# A nanobody against a GIY-YIG catalytic domain-containing protein from Bacillota

Target sequence: MELKTVKYNYCNLVSNKQDIQKFKEEISVSNIIYLFYNNSECLYIGETGTSLNDRCYKHTPKESDKPWFKEGNLIHIIKLDEKIDIIARQALESSFILAYRPKYNKKG

Starting nanobody, numbered sequentially along the chain: QVQLQESGGGLVQAGGSLRLSCAASGSLSNALMVGWYRQAPGKQRELVAAILKADRLYYANSVKGRFTISRDNAANTVYLQMNSLKPEDTAVYYCNVIFLRNPEYTDYYWGQGTQVTVSS

Here is the predicted structure of the unmutated complex.
């Protein structure tokens, strides 16, 4: 099975609520690995069972307040196979971090 | 496209050993993750063991010290050595391989499974 990475360029968000709301809806995908980029530089890799929208705007501390959100301009979202559980997702996140060596992730 | 075929399952007495094999139709050397899952009747599949990037290993707490995952890249095969088997290890065991083809695509492959039954 093949799952496509979805890319969101968020550097062009203006201060209008409709553009911000559309962005929030686009990042509401569950069971994901997500990658923050500044152009070609990988800044941060994370995982969530709920959504990146929840991590950025509903949980504390908000991911939208993190240096990788503020520094970055691009998000890649990888939707995972439904058979991949939370334990496997966390293991997979570790493998992504080792492969990409993102700027802000702790070395694991 | 990669196909996976598990083998090595069967009936074994508690305390015994089995070695599972997963033969892949293509190279596993660039896999992002290679793992063994198991599924007991009425339960969700759970990750048992995995080989990650940089050859890091994962084991579920319930199998640490008893199970060993390994691979032979020349043979395109991953193994699960299961020692000191317990009745609670009874399940269908599935091989899974995940590749990062490029930043745009992640490929997931599952085998059809092999039954392991541990009698008391």
């Amino acid at each position: 099975m093949e799952l496509k990475t979805v890319k969101y360029n968020y550097c062009n968000l203006v201060s209008n609520k409709q553009d911000i709301q559309k962005f929030k809806e686009e990042i509401s995908v569950s069971n994901i690995i997500y990658l923050f980029y500044n152009n070609s530089e990988c800044l941060y890799i994370g995982e969530t069972g709920t959504s990146l929208n929840d991590r950025c705007y509903k949980h504390t501390p908000k991911e939208s307040d993190k240096p990788w959100f503020k520094e970055g301009n691009l998000i890649h979202i990888i939707k995972l196979d439904e058979k991949i559980d939370i334990i496997a997702r966390q293991a997979l996140e570790s493998s992504f971090i080792l492969a990409y060596r993102p700027k802000y992730n702790k070395k694991g | 496209q990669v196909q996976l075929q598990e083998s090595g399952g069967g009936l074994v007495q508690a305390g015994g050993s089995l070695r599972l094999s997963c033969a892949a139709s293509g190279s596993l050397s660039n896999a992002l993750m290679v793992g063994w899952y198991r599924q007991a009747p009425g339960k969700q599949r759970e990750l048992v063991a995995a080989i990650l990037k940089a050859d890091r290993l994962y084991y579920a707490n319930s199998v640490k010290g008893r199970f060993t995952i390994s691979r032979d890249n020349a043979a395109n095969t991953v193994y699960l050595q299961m020692n000191s088997l317990k009745p609670e290890d009874t399940a269908v065991y599935y091989c899974n391989v995940i590749f990062l083809r490029n930043p745009e695509y992640t490929d997931y492959y599952w085998g059809q499974g092999t039954q392991v039954t541990v009698s008391s």

All structures and binding outcomes described here were computed predictions, not measurements.

## Round 1: R101Y

Introduced into the starting nanobody, R101Y produced a large loss in predicted binding. This CDR3 arginine had formed a salt bridge with target E2, which a neutral tyrosine could not replace. Losing that attraction may have mattered, although the variant gave no reliable complex to inspect. The starting design remained the parent sequence.

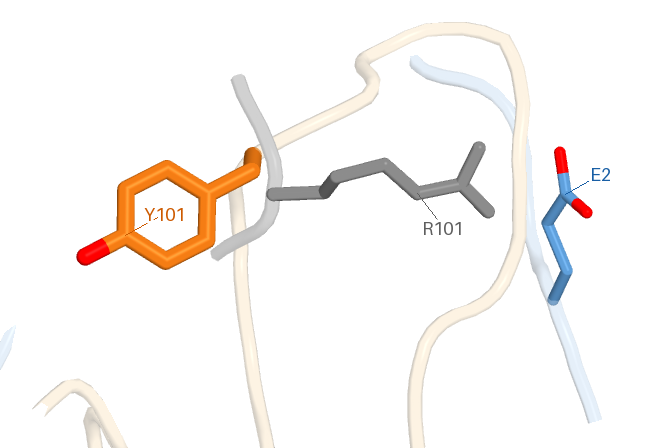
R101Y is overlaid on the earlier complex near target E2, with the old side chain gray, the new one orange and target residues blue. Only one of the repeated predictions is pictured each time, with dashes for its possible hydrogen bonds; only those that persist from model to model count as bonds in the text.

## Round 2: A54Y

With A54Y in place, the binder was predicted to outbind the parent sequence. The CDR2 alanine had made no lasting contact, whereas tyrosine reached L98 on a target helix. Covering this leucine with an aromatic ring probably buried more nonpolar surface. The swap was carried forward.

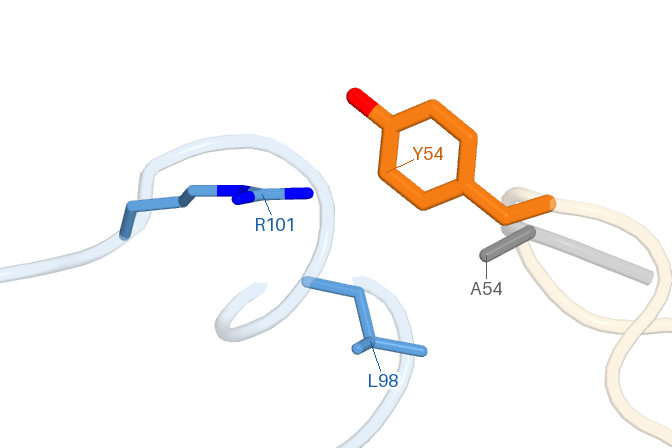
A54Y is shown with target L98 and R101.

## Round 3: L32M and T106V

Predicted affinity after L32M and T106V stood about level with that of the parent sequence. In CDR1, methionine retained the backbone hydrogen bond to target S95 and contact with S95 and F96, but lost L92. In CDR3, valine preserved the backbone pairing with target L3 and added contact with I78. A loss and a gain may have cancelled, or both may have been minor. Neither swap was kept.

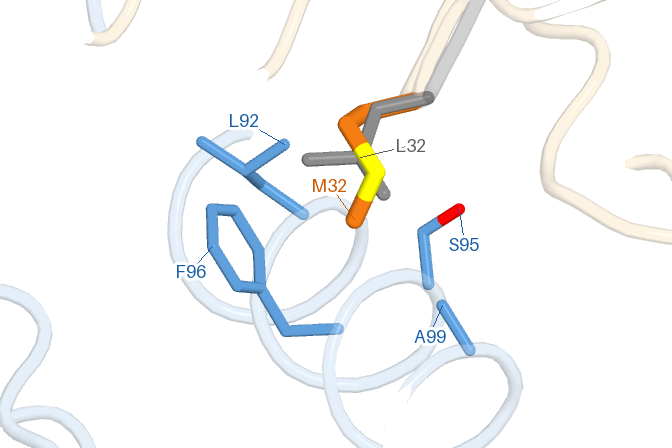
L32M is shown with target L92, S95, F96 and A99.

## Round 4: L32F and M33F

Owing to L32F and M33F, the predicted complex weakened sharply. The original CDR1 residues had fitted against the target helix, L32 at L92, S95 and F96, and M33 at A91 and L92. Adjacent rigid rings may have been too bulky there, but no dependable arrangement emerged to show this or to single out either swap. Both were dropped.

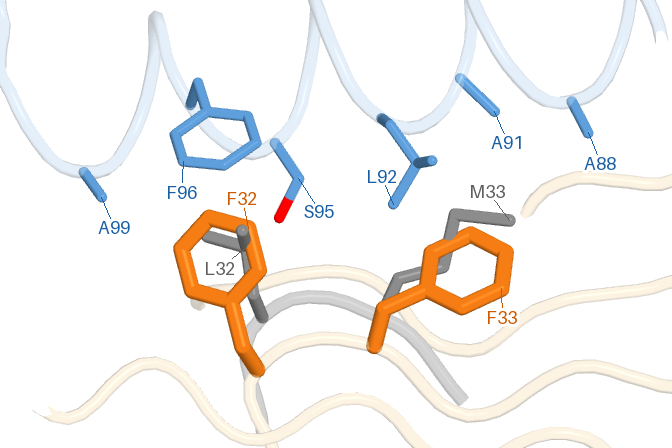
L32F and M33F are shown with target A91, L92, S95 and F96.

## Round 5: K53V, T106L and D107L

When K53V, T106L and D107L were made, the predictions indicated better binding. In CDR2, V53 kept the backbone hydrogen bond to target S95 and lay against S95, L98 and A99. In CDR3, L106 gave up backbone pairing with target L3 but settled against the hydrophobic I78 and F96. L107 touched target E2, where aspartate had placed one negative charge beside another.

Binder E104 also changed partners, leaving target T5 and K7 to form hydrogen bonds with target Y37, H76 and Y100. Nonpolar burial, relief of repulsion and this new network could each have contributed. All three swaps entered the parent sequence.

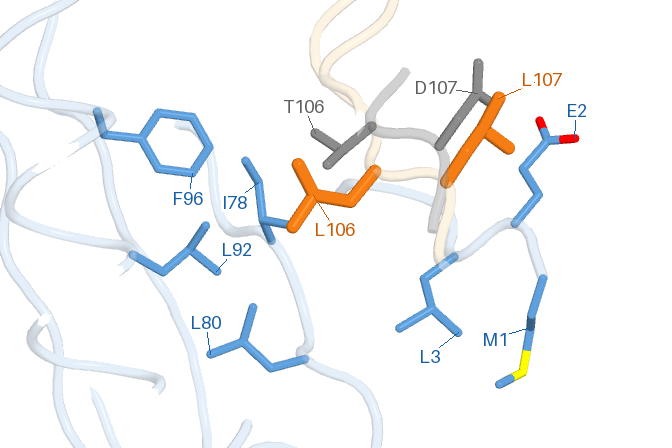
T106L and D107L are shown with target E2, L3, I78 and F96.

## Round 6: R56P and Y105F

With R56P and Y105F, predicted affinity stayed about where it was. Proline in CDR2 touched target L98 as arginine had, suggesting that this contact needed no charge. In CDR3, Y105 had rested against target E2, while phenylalanine only grazed T5, apparently at little cost. The parent sequence was retained.

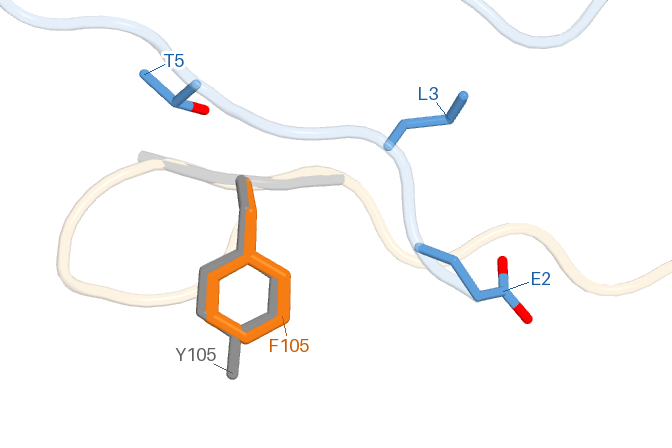
Y105F is shown with target E2, L3 and T5.

## Round 7: E104D and Y108A

Introduced together into the parent sequence, E104D and Y108A produced a large gain in predicted binding. Aspartate, one methylene shorter than glutamate, kept the hydrogen bonds to target Y37, H76 and Y100 and now touched L35. Alanine surrendered the tyrosine's contacts with target L3, D81 and I84, and the backbone pairing with target M1 passed from binder position 108 to L106.

The smaller side chains may have let CDR3 seat more comfortably, although their contributions were not separated. Both were carried forward.

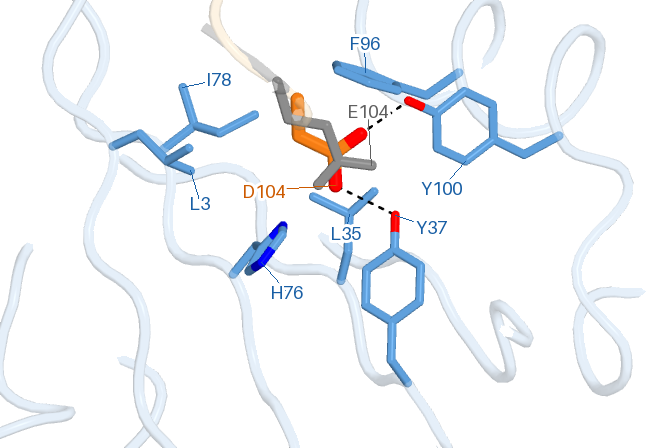
E104D is shown with target L35, Y37, H76 and Y100.

## Round 8: M33F, Y58V and Y105T

With M33F, Y58V and Y105T in place, the binder was predicted to fall far short of the parent sequence. F33 retained target L92 but lost A91, and V58 in CDR2 touched A91 instead of I87. Position 105 remained marginal, while binder L106 lost its backbone bond to target M1. A poorer fit along the helix was plausible, though M33F, as in round 4, was not tested alone. The swaps were discarded.

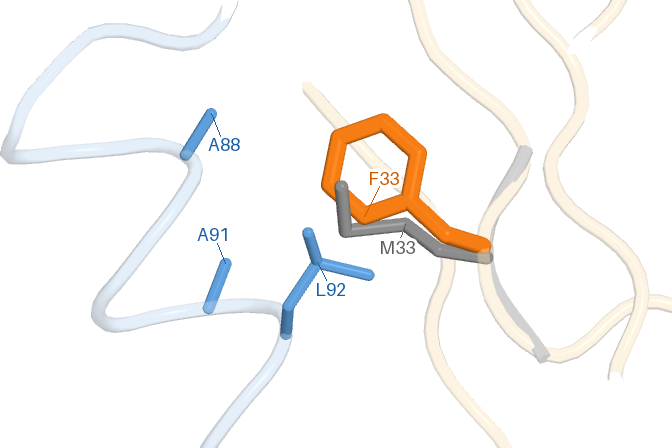
M33F is shown with target A88, A91 and L92.

## Round 9: L52V, D104E and L106S

Predicted affinity after L52V, D104E and L106S stood far below that of the parent sequence, and no trustworthy complex was obtained. Valine shortened a CDR2 side chain that had met target A91 and S95, while serine put a small polar group where leucine had covered I78 and F96. Glutamate had previously supported the hydrogen bonds at position 104, so lost nonpolar contact was a reasonable but unproven explanation. None was kept.

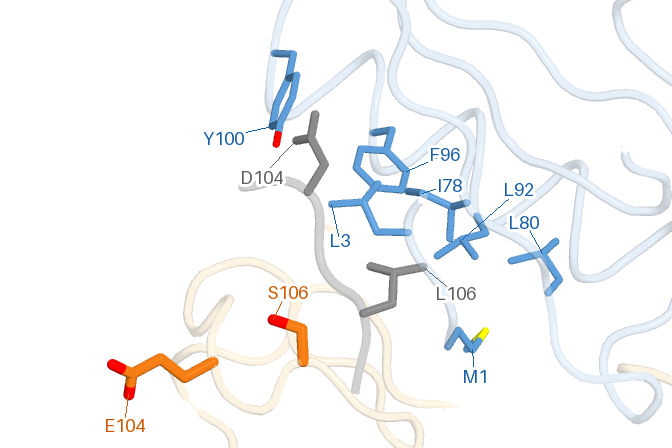
D104E and L106S are overlaid on the earlier complex near target M1, I78, F96 and Y100.

## Round 10: L52Q, P103I and L106M

Owing to L52Q, P103I and L106M, the modelled complex became much weaker. Q52 replaced leucine's close fit with hydrogen bonds to target S95 and the A91 backbone. In CDR3, I103 reached target Y37, and M106 shifted its backbone pairing from target M1 to L3. Binder L32 lost target L92, and framework L47 lost D85 and I87. The new contacts apparently did not repay these losses, and the parent sequence stood.

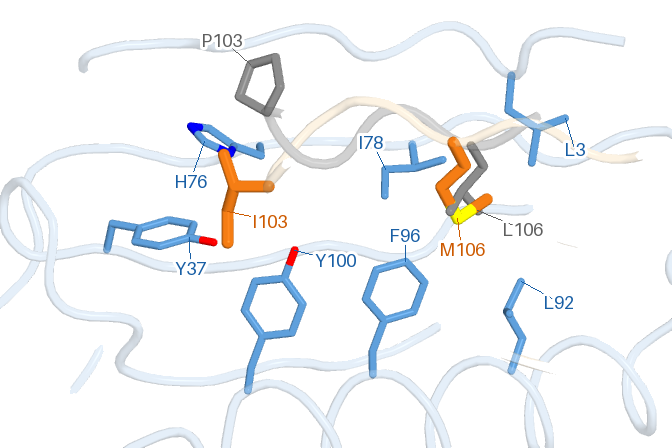
L106M and P103I are shown with target L3, Y37, I78 and F96.

## Round 11: D104F

When D104F alone was made, expected binding was much poorer. The ring touched target L3, L35, Y37, H76 and Y100, but could not reproduce aspartate's hydrogen bonds to the tyrosines and histidine. Binder L106 also lost its backbone bond to target M1, and framework R45 left K83. The site seemed to value a well-placed hydrogen-bond acceptor above broad hydrophobic contact. Aspartate was retained.

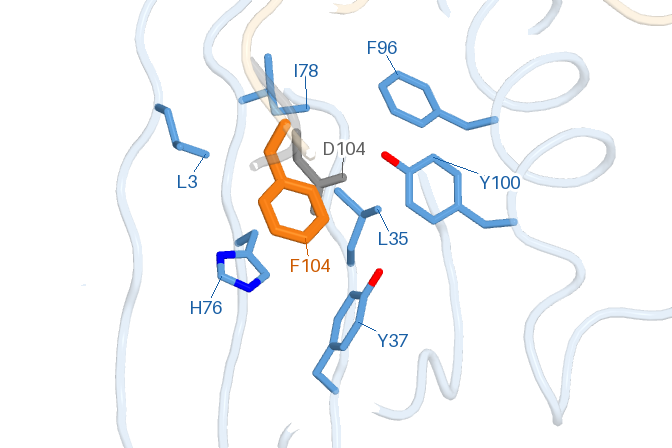
D104F is shown with target L3, L35, Y37, H76 and Y100.

## Round 12: V53I and P103E

With V53I and P103E, predicted affinity fell steeply. Isoleucine reproduced valine's contacts, and glutamate, like proline, only brushed the target, so the direct contacts did not explain the result. Elsewhere, binder D104 gained a salt bridge with target K7 but left L35, binder L52 left S95, and binder L47 lost its backbone bond to D85. Removing proline may have loosened CDR3, but that was not isolated. Both swaps were dropped.

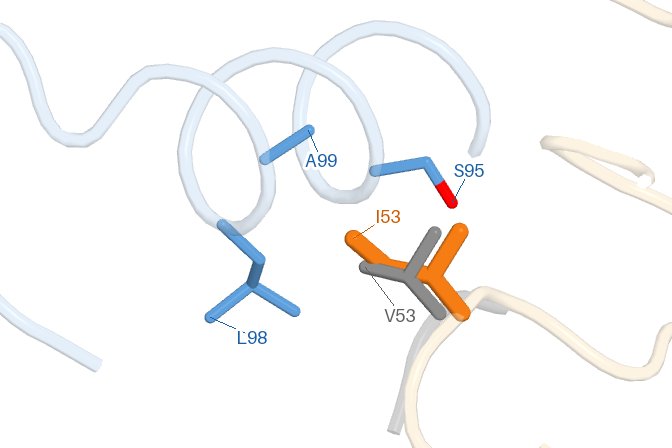
V53I is shown with target S95, L98 and A99.

## Round 13: L106M

Introduced alone into the parent sequence, L106M produced a large loss in predicted binding. Methionine still touched target M1, I78 and F96, but the backbone pairing with M1 disappeared, as did the bond from binder L47 to target D85. Hydrophobicity was apparently not enough, and leucine's branched shape may have positioned the loop better. This swap could also have accounted for much of the loss in round 10. Leucine stayed.

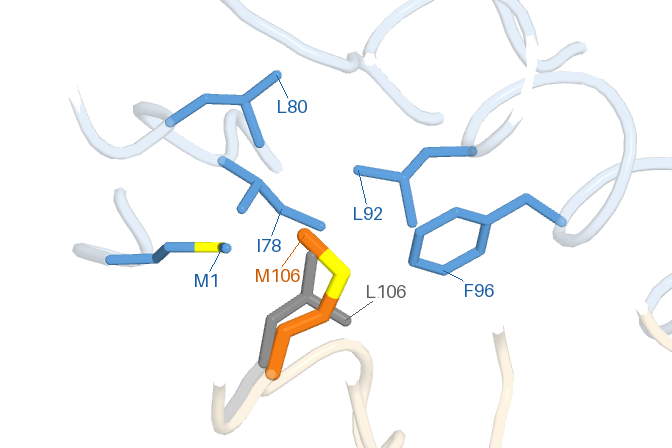
L106M is shown with target M1, I78 and F96.

## Round 14: L100S

With L100S in place, the binder was predicted to underperform the parent sequence by a wide margin. This CDR3 leucine had lain against the rings of target F96 and Y100, which serine scarcely reached. The backbone bond between binder L106 and target M1 was lost as well. The leucine probably both covered the aromatic patch and braced the loop, and it was retained.

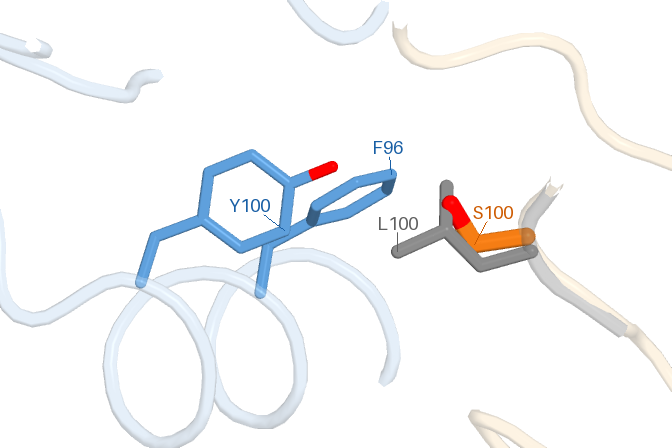
L100S is shown with target F96 and Y100.

## Round 15: N102S

Predicted affinity after N102S stood roughly level with that of the parent sequence. Neither residue at this CDR3 position made steady contact with the target, which probably explained the tolerance. Neighboring binder P103 moved against target H76 without evident benefit, and the swap was not adopted.

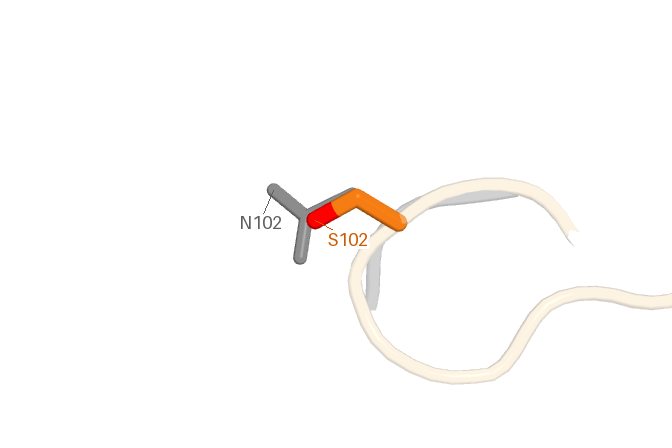
N102S is shown with no target residue near enough to be drawn.

## Round 16: R56P, Y58T and D104M

Owing to R56P, Y58T and D104M, the predicted complex weakened greatly, leaving no reliable structure to examine. R56P had been tolerated in round 6, which cast more suspicion on the other swaps. Threonine removed the ring that had met target I87, and methionine removed the carboxylate that had bonded to target Y37, H76 and Y100. The parent sequence was unchanged.

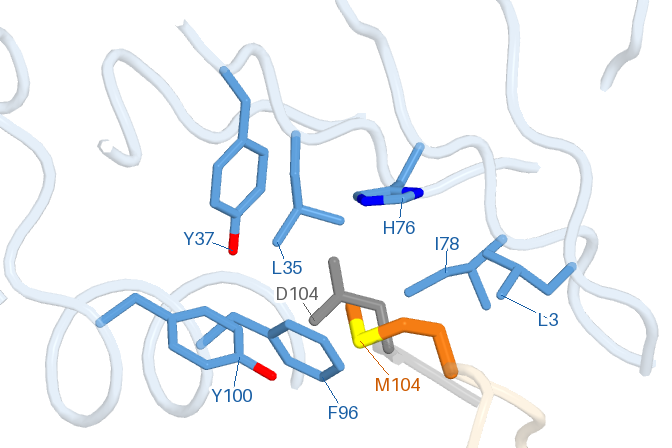
D104M is shown with target L35, Y37, H76 and Y100.

## Round 17: L32M, Y54R and D104S

When L32M, Y54R and D104S were made, binding was predicted to be far poorer. M32 traded target L92 for A99. R54 lost the contact with target L98 and brought a positive charge near target R101. S104 bonded to target H76 and T5 but to neither tyrosine, and binder L106 shifted its backbone pairing from target M1 to L3. Repulsion and an incomplete polar network were both plausible causes. None of the swaps was kept.

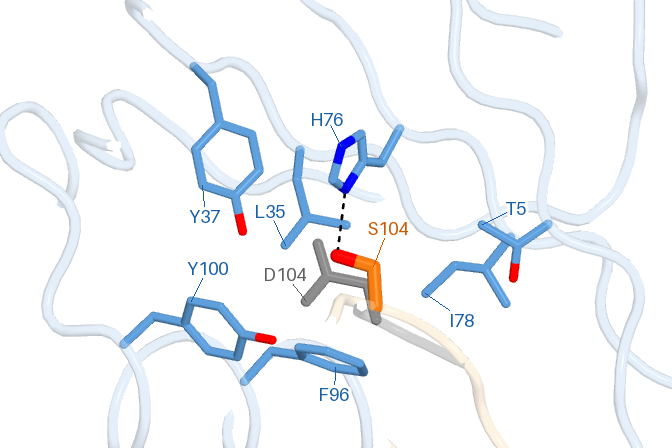
D104S is shown with target T5, Y37, H76 and Y100.

## What the predictions favored

The best design emerged from round 7, carrying K53V, A54Y, E104D, T106L, D107L and Y108A. It was predicted to bind far better than the starting nanobody, with a confidently modelled interface.

Final sequence: QVQLQESGGGLVQAGGSLRLSCAASGSLSNALMVGWYRQAPGKQRELVAAILVYDRLYYANSVKGRFTISRDNAANTVYLQMNSLKPEDTAVYYCNVIFLRNPDYLLAYWGQGTQVTVSS

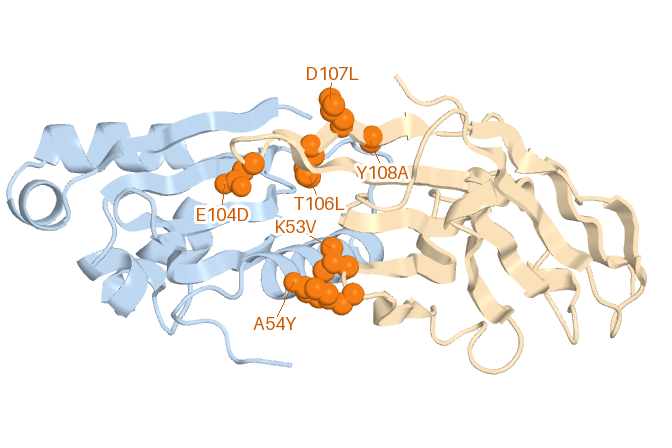
The whole final complex is shown with the target pale blue, the binder pale orange and the changed side chains as orange spheres.

Along the helical surface from target I87 to Y100, the predictions favored closely fitted nonpolar side chains. Binder L32, M33, L52 and I98 covered the region around target A91, L92 and S95, while V53 and Y54 met L98, and Y58 met I87. The backbones of binder positions 32 and 53 bonded to target S95, and the framework added contacts from K83 to A88.

In CDR3, the clearest preferences were leucine at 100 against target F96 and Y100, leucine at 106 against target M1, I78 and F96, and aspartate at 104 for hydrogen bonds to target Y37, H76 and Y100. Binder positions 56 and 102 appeared more tolerant.

Single swaps argued against serine at binder position 100, phenylalanine at 104, methionine at 106 and, in the starting design, tyrosine at 101. Combined swaps cautioned less firmly against aromatic bulk at 32 and 33, smaller residues at 58, replacing L52 or P103, and like charges near target E2 or R101. Throughout, the predictions favored matching shape and hydrogen-bonding partners over simply adding contact.